# Editing a nanobody against a Vibrio CENP-V/GFA domain protein

The target is a CENP-V/GFA domain-containing protein from Vibrio, and the sequence used here may represent just one domain of it.

Target sequence: MANTGKCLCGNVSLTVESVTGEVLACHCQSCRRWASGAFMPFNAGESIALDGVDSIKIHQSSDHGERAFCSNCGSSLYFFYKPDSTYMVSTGLFEDTSSFSLTKQIFTEEKPSFYELS

Starting nanobody (VHH) sequence: QVQLVESGGGSAQPGGSLRLSCAVSGSISGIEAMGWFRQAPGKQRELVARIETSDGSTNYADSVKGRFTISRDNGWNTVYLQSNSLKPEDSAVYYCNVEYRLKYRKLTLFYWGQGTQVTVSS

Structure prediction before any mutation:
């Protein structure tokens, strides 16, 4: 259960092999349009499992990436980075966040001035 | 896409038997495992039996070992659960399950049937 996260409505469960504690914040415009703020995933590696497939939609957001979300409640699930075959999994899916630490920020040149992350 | 349809549920007396079937249709080449889960009122869904397509190896919940047998047809189009020596505690909705692997993405998808009721009276 510690390796499994759920979307807001509970229709989708996502299981990772291990929960890494290193969280990044992505400030690019695509992530901000998607998340209404920085998208803050952790790197789940190359393999994940999904339950609730009827409620999963995948959007090809660029040549390099796919964004999965719950079609019922809209929760972001993951960004899949094709060049590295990496699942960047939404930290918001997990109830226990005690091991998470924000360790990296990317696309800071695209970050709007109205917010700061320390 | 994979579609699952269960059948064979119903009522039984203690000590009786039921044979559950699950017809699997759609794209079956990515299926790595098939199984049965069950859920009684007020309880969480639990694994009953699982069979891997790679080598036919099986897993059973301790509560059903020796009483239930999972099997399949040669083409993996149907998976069965032979449920013998039934007890009132076996009463639940039984769900067929398929684990489907998209190997080029290393993504495992869980597909479920709609469920079939098994009721063992006293």
């Amino acid at each position: 259960m510690a390796n499994t996260g759920k979307c807001l409505c509970g229709n989708v469960s996502l299981t990772v092999e291990s929960v890494t504690g290193e969280v990044l914040a992505c400030h690019c415009q695509s992530c901000r349009r998607w998340a209404s703020g920085a998208f803050m995933p952790f790197n789940a590696g190359e393999s994940i499992a999904l339950d609730g497939v009827d409620s999963i939609k995948i959007h090809q957001s660029s040549d390099h990436g796919e964004r999965a979300f719950c079609s019922n409640c809209g929760s972001s699930l993951y960004f899949f980075y094709k060049p590295d075959s990496t699942y960047m999994v939404s930290t918001g899916l997990f109830e226990d966040t005690s091991s998470f630490s924000l360790t990296k920020q990317i696309f800071t040149e695209e970050k709007p001035s109205f917010y700061e992350l320390s | 896409q994979v579609q699952l349809v269960e059948s064979g549920g119903g009522s039984a007396q203690p000590g009786g038997s039921l044979r559950l079937s699950c017809a699997v249709s759609g794209s079956i080449s990515g299926i790595e495992a098939m199984g049965w889960f069950r859920q009684a009122p007020g309880k969480q869904r639990e694994l009953v039996a699982r069979i891997e397509t790679s080598d036919g190896s099986t897993n059973y919940a301790d509560s059903v070992k020796g009483r239930f047998t999972i099997s399949r047809d040669n083409g993996w189009n149907t998976v069965y659960l032979q449920s013998n020596s039934l007890k009132p505690e076996d009463s639940a909705v039984y769900y067929c399950n398929v684990e489907y692997r998209l190997k080029y993405r290393k993504l495992t998808l869980f597909y479920w049937g709609q469920g079939t009721q098994v009721t063992v009276s006293s």

Numbering runs sequentially along each chain, with no antibody scheme applied. Every structure and binding effect described here is computed, not measured.

The site centres on a target strand, I48 through D51, flanked by loop residues E46, S47 and V53. Nearby lie the target's strand residues E66, Y78, F80 and Y87, and K82 in a helix.

The binder lays its CDR3 loop alongside that strand, with K106, T108 and F110 forming backbone hydrogen bonds to the backbone of target I48 and L50. Each variant is made from, and compared with, the best design so far, called the baseline. At first this is the starting nanobody.

## K106F/L109V/F110L/Y111I

Carrying K106F/L109V/F110L/Y111I, the modelled complex appears far less stable than the baseline. Binder K106 forms a salt bridge with target E46, which phenylalanine cannot do, and the other edits shrink side chains lying against target L50, D51 and V53. The variant cannot be placed reliably on the target, and no one edit can be blamed.

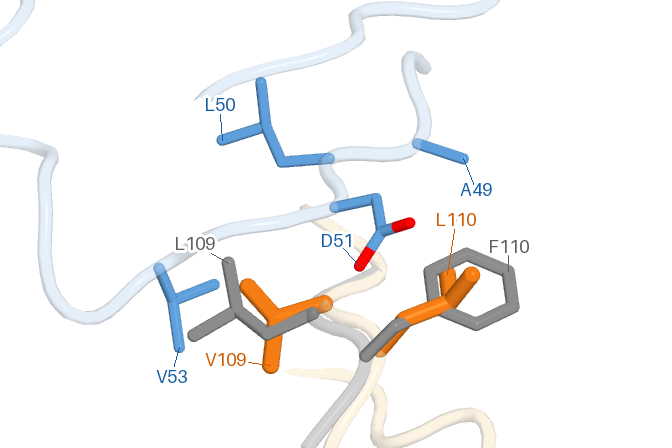
Binder edits F110L and L109V beside target A49, L50, D51 and V53, with old side chains gray, new ones orange and target residues blue. Only one of the repeated predictions is pictured each time, with dashes for its possible hydrogen bonds; some don't hold up in repeat predictions, and the text doesn't count them.

## L109F

With L109F alone, the binder is predicted to perform much like the baseline. Leucine rests against target L50 and V53, and the larger ring also reaches target I56. Meanwhile, binder framework residue W112 stops packing against target D51. Gain and loss may cancel, and the edit is not kept.

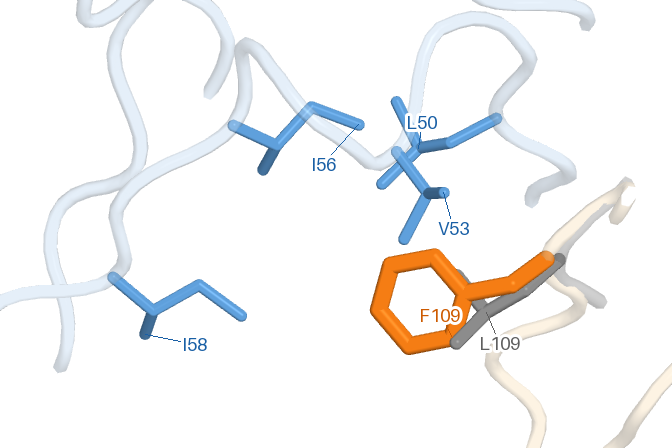
Binder edit L109F with target L50, V53, I56 and I58.

## R105G/L107F/F110Y

In terms of predicted binding, R105G/L107F/F110Y makes the binder far inferior to the baseline. Binder R105 forms a salt bridge with target E66, lies against F80 and makes a backbone hydrogen bond to Y87. Glycine removes the side chain and loosens the loop. That is a plausible cause, but no dependable complex emerges, and the aromatic edits may contribute.

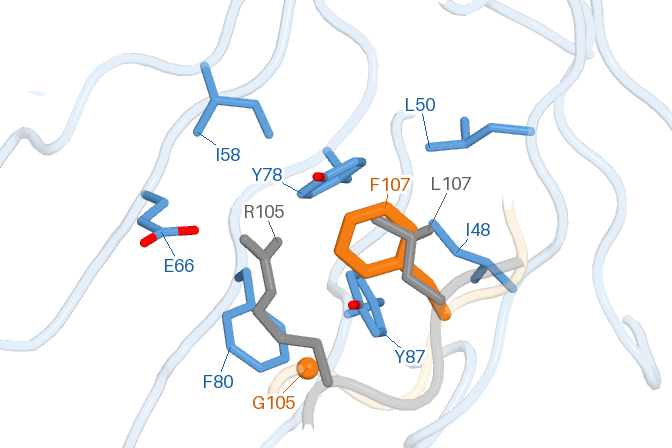
Binder edits L107F and R105G among target I48, L50, E66, F80 and Y87.

## R105Q/L107F/F110W

For R105Q/L107F/F110W against the baseline, the computed outcome is strongly negative for binding. Glutamine keeps a polar side chain but has no charge to pair with target E66. Phenylalanine may also crowd the spot where binder L107 meets target I48 and L50. With the variant's placement uncertain, both explanations remain inferences.

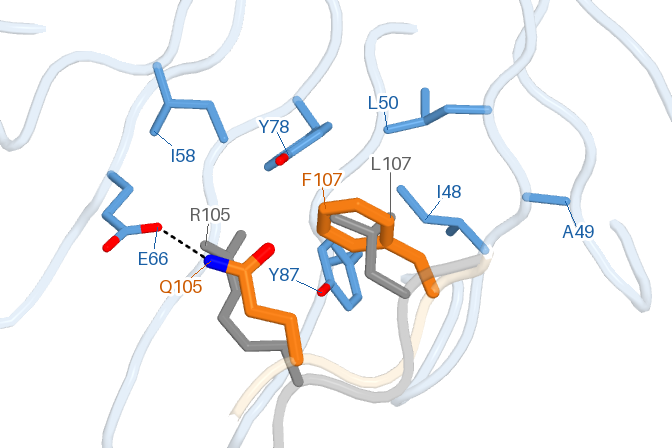
Binder edits L107F and R105Q near target I48, L50, E66 and Y87.

## R105F/L107I/L109F/Y111I

With R105F/L107I/L109F/Y111I, the predicted complex looks much less stable than the baseline and has no well-defined arrangement. L109F alone is roughly neutral on this baseline, so suspicion falls on the other edits or their combination. A ring at binder position 105 could in principle meet target F80, but it cannot replace the salt bridge to E66.

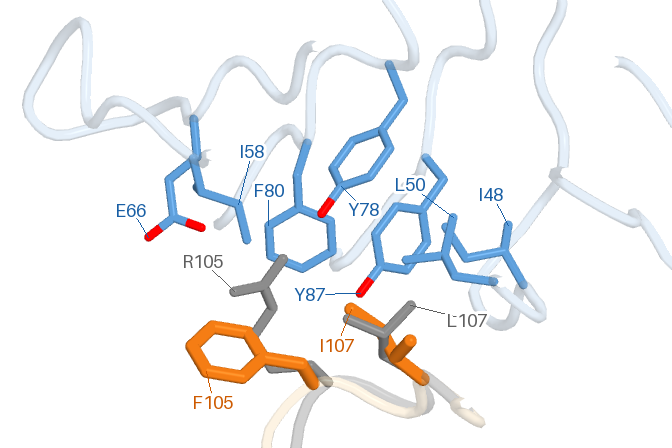
Binder edits R105F and L107I with target I48, L50, E66, F80 and Y87.

## R101Y/R105N/L109E/F110M

Given R101Y/R105N/L109E/F110M, the binder is expected to underperform the baseline by a wide margin. Binder R101 only grazes target S47, so it has little contact to lose. Asparagine, however, gives up the charge facing target E66, and glutamate puts a charge where leucine covers the nonpolar target L50 and V53. Either could be costly, though the new contacts are too uncertain to read.

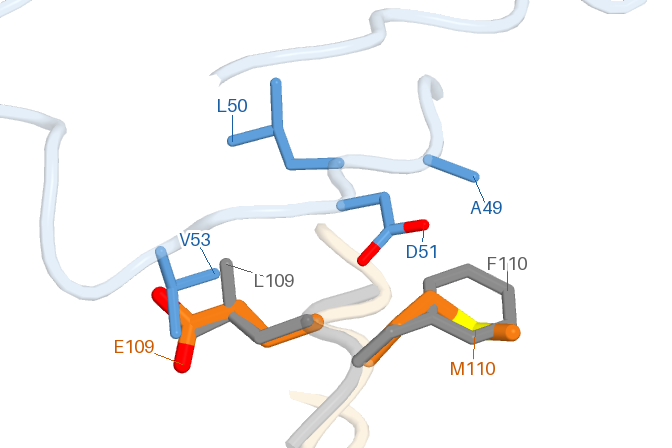
Binder edits F110M and L109E beside target A49, L50, D51 and V53.

## R105D/K106D/L107D

R105D/K106D/L107D is predicted to leave the binder greatly inferior to the baseline. Both salt-bridging side chains become acidic, inviting repulsion from target E66 and E46, while another aspartate replaces the leucine against target I48 and L50. No convincing binding mode is found, as might be expected from such mismatched chemistry.

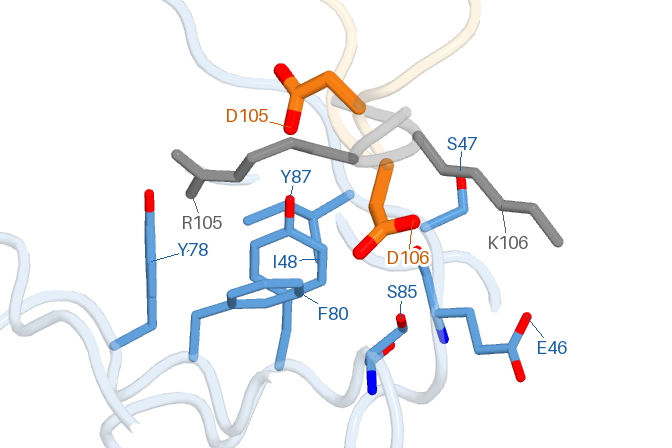
Binder edits K106D and R105D, laid onto the baseline's pose, near target E46, S47, F80 and Y87.

## R101Y/K106R/L107I

Computed against the baseline, R101Y/K106R/L107I comes out positive for binding. Binder R106 keeps the salt bridge with target E46, the packing against E46 and S47 and the backbone pairing with I48, though a hydrogen bond to S47 goes. Binder I107 still meets target I48 and L50 and now reaches Y87, while binder Y101 makes no lasting contact.

There are apparent costs: binder R105 now sits near the like-charged target K82, and binder W112 loses its packing against target D51. The broader packing of the branched isoleucine may outweigh these, but its effect is not isolated. All three edits enter the baseline.

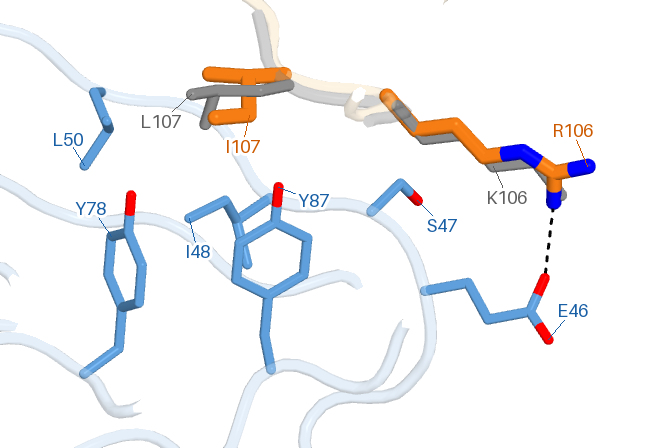
Binder edits K106R and L107I with target E46, S47, I48, L50 and Y87.

## R106Y/F110L/Y111P

Carrying R106Y/F110L/Y111P, the modelled complex appears far less stable than the new baseline. Tyrosine at binder position 106 cannot form the salt bridge with target E46. Proline removes the ring that covers target V53 and may distort the backbone next to the paired strand. The prediction settles on no clear geometry that could separate these possibilities.

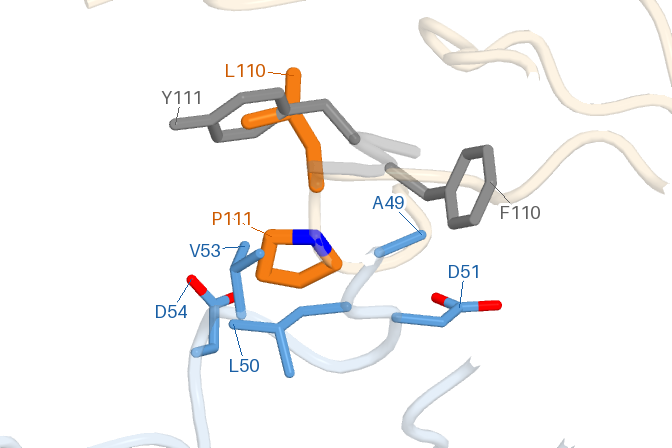
Binder edits F110L and Y111P, superimposed on the baseline's pose, beside target L50, D51, V53 and D54.

## R106D

With R106D, the binder is predicted to fall far short of the baseline. This single edit is enough to leave it without a credible position on the target. Arginine pairs with target E46, so aspartate probably turns an attraction into a repulsion, right beside the backbone pairing with target I48.

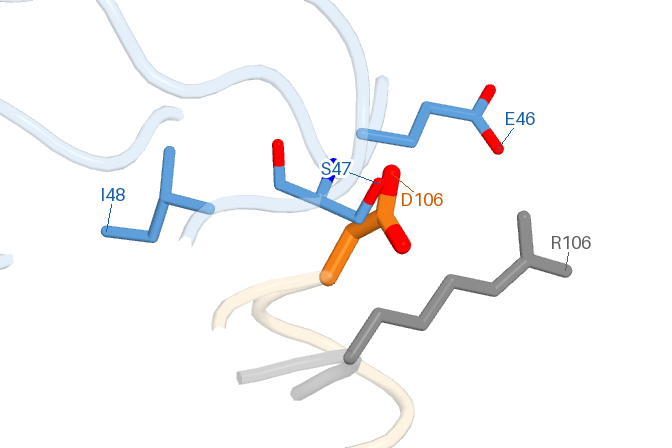
Binder edit R106D, laid onto the baseline's pose, with target E46, S47 and I48.

## F110L

In terms of predicted binding, F110L puts the binder on par with the baseline. Leucine preserves both the backbone hydrogen bond with target L50 and the packing against D51, which suggests that an aromatic ring is unnecessary here. With no clear gain, the baseline stays as it is.

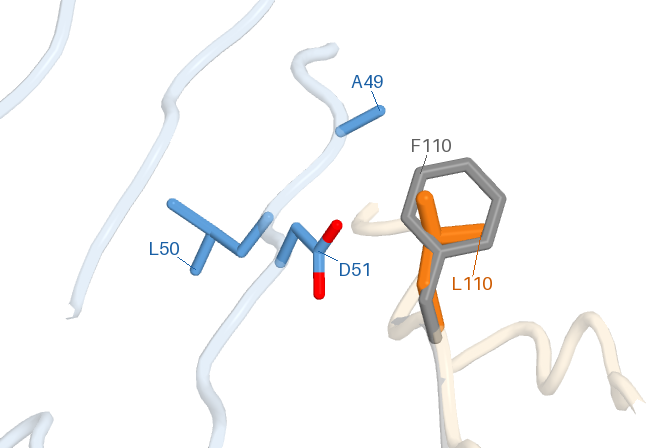
Binder edit F110L next to target A49, L50 and D51.

## F110H

For F110H against the baseline, the computed outcome is negative for binding. Histidine makes the same contacts with target L50 and D51, so these do not explain the drop. Since phenylalanine and leucine perform alike, one possibility is that a more polar side chain costs more to withdraw from water.

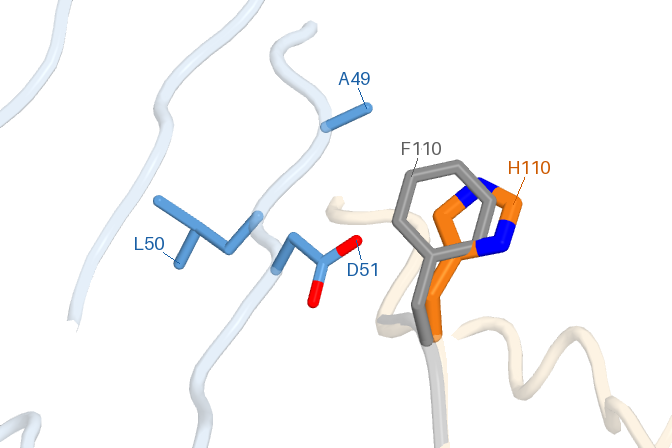
Binder edit F110H next to target A49, L50 and D51.

## R106G

With R106G, the predicted complex appears less stable than the baseline. Glycine keeps the backbone pairing with target I48 but loses the salt bridge to E46 and the packing against E46 and S47. Binder R105 is no longer close to target K82, which evidently does not compensate. The drop is milder than with R106D, suggesting that removing the charge costs less than reversing it.

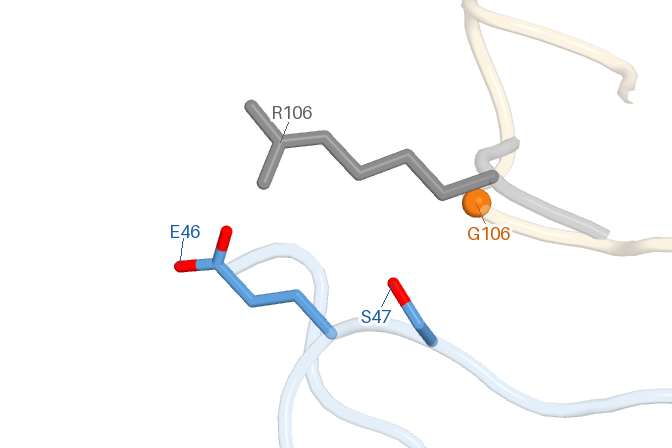
Binder edit R106G beside target E46 and S47.

## R105G/I107F/L109R

Given R105G/I107F/L109R, the binder is expected to underperform the baseline severely. The edits remove the partner of target E66, enlarge the side chain against target I48, L50 and Y87, and bring a charge to target L50 and V53. Any of these could hurt, and there is no trustworthy model of the complex to tell them apart.

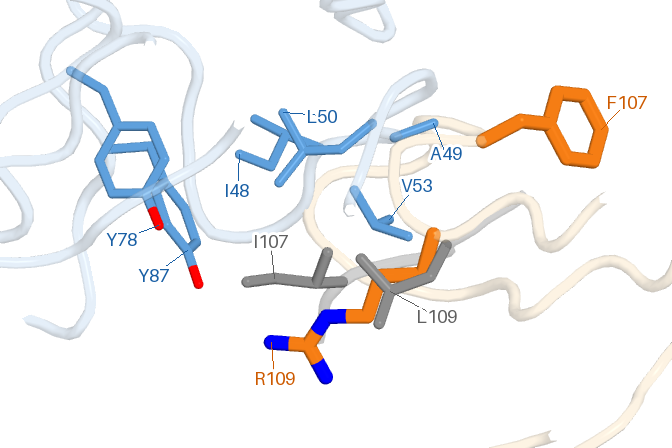
Binder edits I107F and L109R, superimposed on the baseline's pose, among target I48, L50, V53 and Y87.

## Y100W/Y101L/Y104S/F110L

Y100W/Y101L/Y104S/F110L is predicted to make the binder superior to the baseline. Binder positions 100, 101 and 104 have no persistent target contact before or after. F110L, neutral on its own, again preserves the contacts with target L50 and D51. The contacts therefore leave the gain unexplained, although the edits might help CDR3 adopt its bound shape. All four are carried forward.

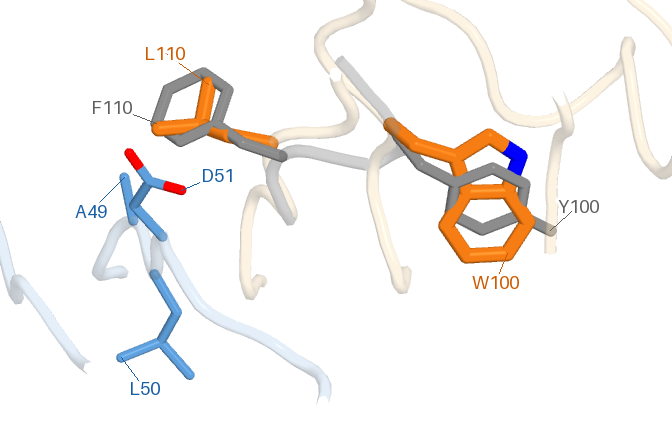
Binder edits F110L and Y100W, shown with target A49, L50 and D51.

## R106Y

Computed against this updated baseline, R106Y is negative for binding. Tyrosine still lies against target S47 and keeps the backbone hydrogen bond with I48, but both the packing and the salt bridge with E46 disappear. Together with the glycine and aspartate variants, this suggests that the position needs positive charge and that bulk is no substitute.

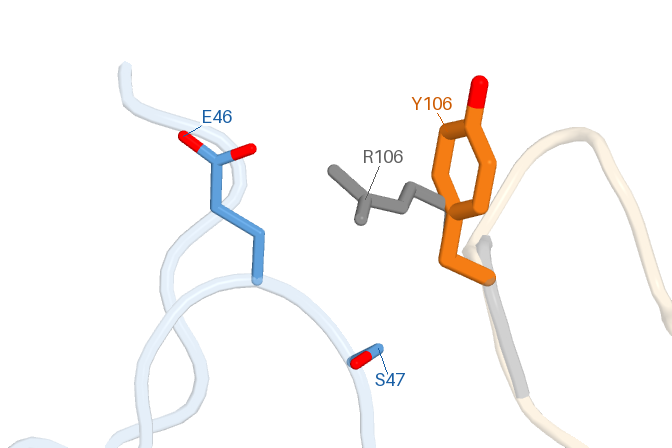
Binder edit R106Y beside target E46 and S47.

## L109F on the current baseline

Carrying L109F, the modelled complex appears more stable than the baseline, and the edit is kept. Phenylalanine touches target L50 and V53 just as leucine does, perhaps covering them more fully. The same edit is roughly neutral in the starting design, so its value seems to depend on its surroundings. Nearby binder positions 107 and 110 have changed since then, among others, but the contacts do not reveal which difference matters.

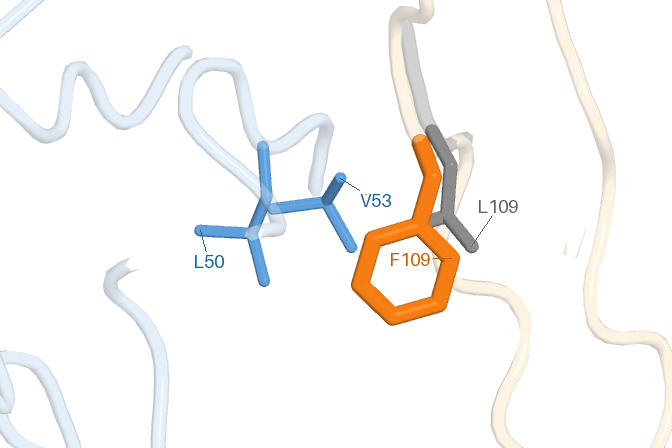
Binder edit L109F against target L50 and V53.

## F109Y/L110G/Y111L

With F109Y/L110G/Y111L, the binder is predicted to perform far below the baseline. Binder Y109 still meets target L50 and V53. Binder G110 keeps its backbone bond with target L50 but no longer packs against D51, and binder L111 only brushes target V53. Thinner packing and a more flexible backbone are likely causes, though the added hydroxyl at 109 may also contribute.

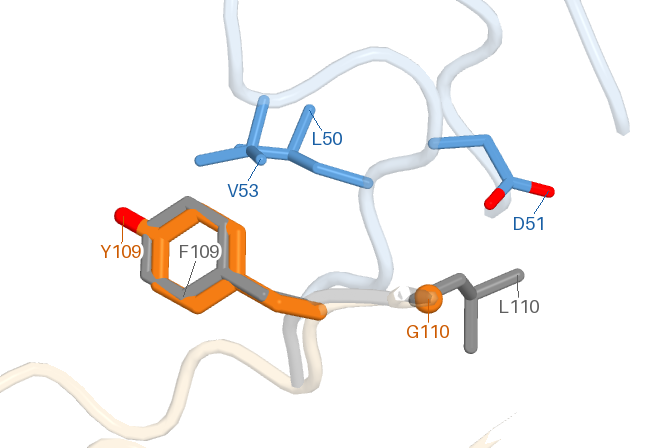
Binder edits L110G and F109Y with target L50, D51 and V53.

## The resulting design

The best design carries Y100W/R101L/Y104S/K106R/L107I/L109F/F110L relative to the start. It is predicted to bind far better than the starting nanobody, with moderate confidence in the modelled interface.

Final sequence: QVQLVESGGGSAQPGGSLRLSCAVSGSISGIEAMGWFRQAPGKQRELVARIETSDGSTNYADSVKGRFTISRDNGWNTVYLQSNSLKPEDSAVYYCNVEWLLKSRRITFLYWGQGTQVTVSS

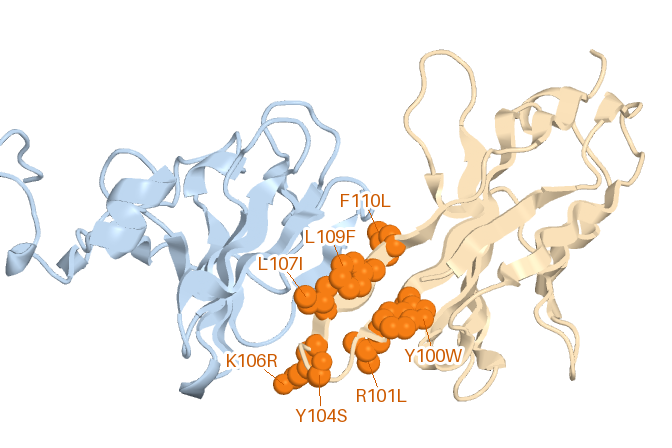
The whole final complex, with the target pale blue, the binder pale orange and side chains that differ from the start as orange spheres.

## What this target wants from a binder

The predictions favor a CDR3 that pairs with the target's strand, joining the backbone of binder positions 106, 108 and 110 to target I48 and L50. Binder T108 also rests against target A49, and framework W112 hydrogen-bonds to and packs against target D51 in the final model. Neither is tested by an edit.

At one end of this stretch, the predictions favor positive charge. Binder position 106 does best with arginine or lysine facing target E46, as the single edits there support. Binder R105, facing target E66 and F80, also looks worth keeping: every variant replacing it fares far worse, though each carries other edits.

Further along, they favor nonpolar packing: isoleucine at binder position 107 against target I48, L50 and Y87, phenylalanine at 109 against target L50 and V53 in a suitable loop context, and leucine or phenylalanine at 110. Binder Y111 covers target V53 and, like R105, is replaced only in combinations that fare poorly. Loop positions without target contacts also seem able to help.

The clearest things to avoid are removing or reversing the charge at binder position 106 and placing histidine at 110. On the weaker evidence of combined edits, the predictions also disfavor charges at 107 or 109, phenylalanine at 107, glycine at 110 and smaller side chains at 111.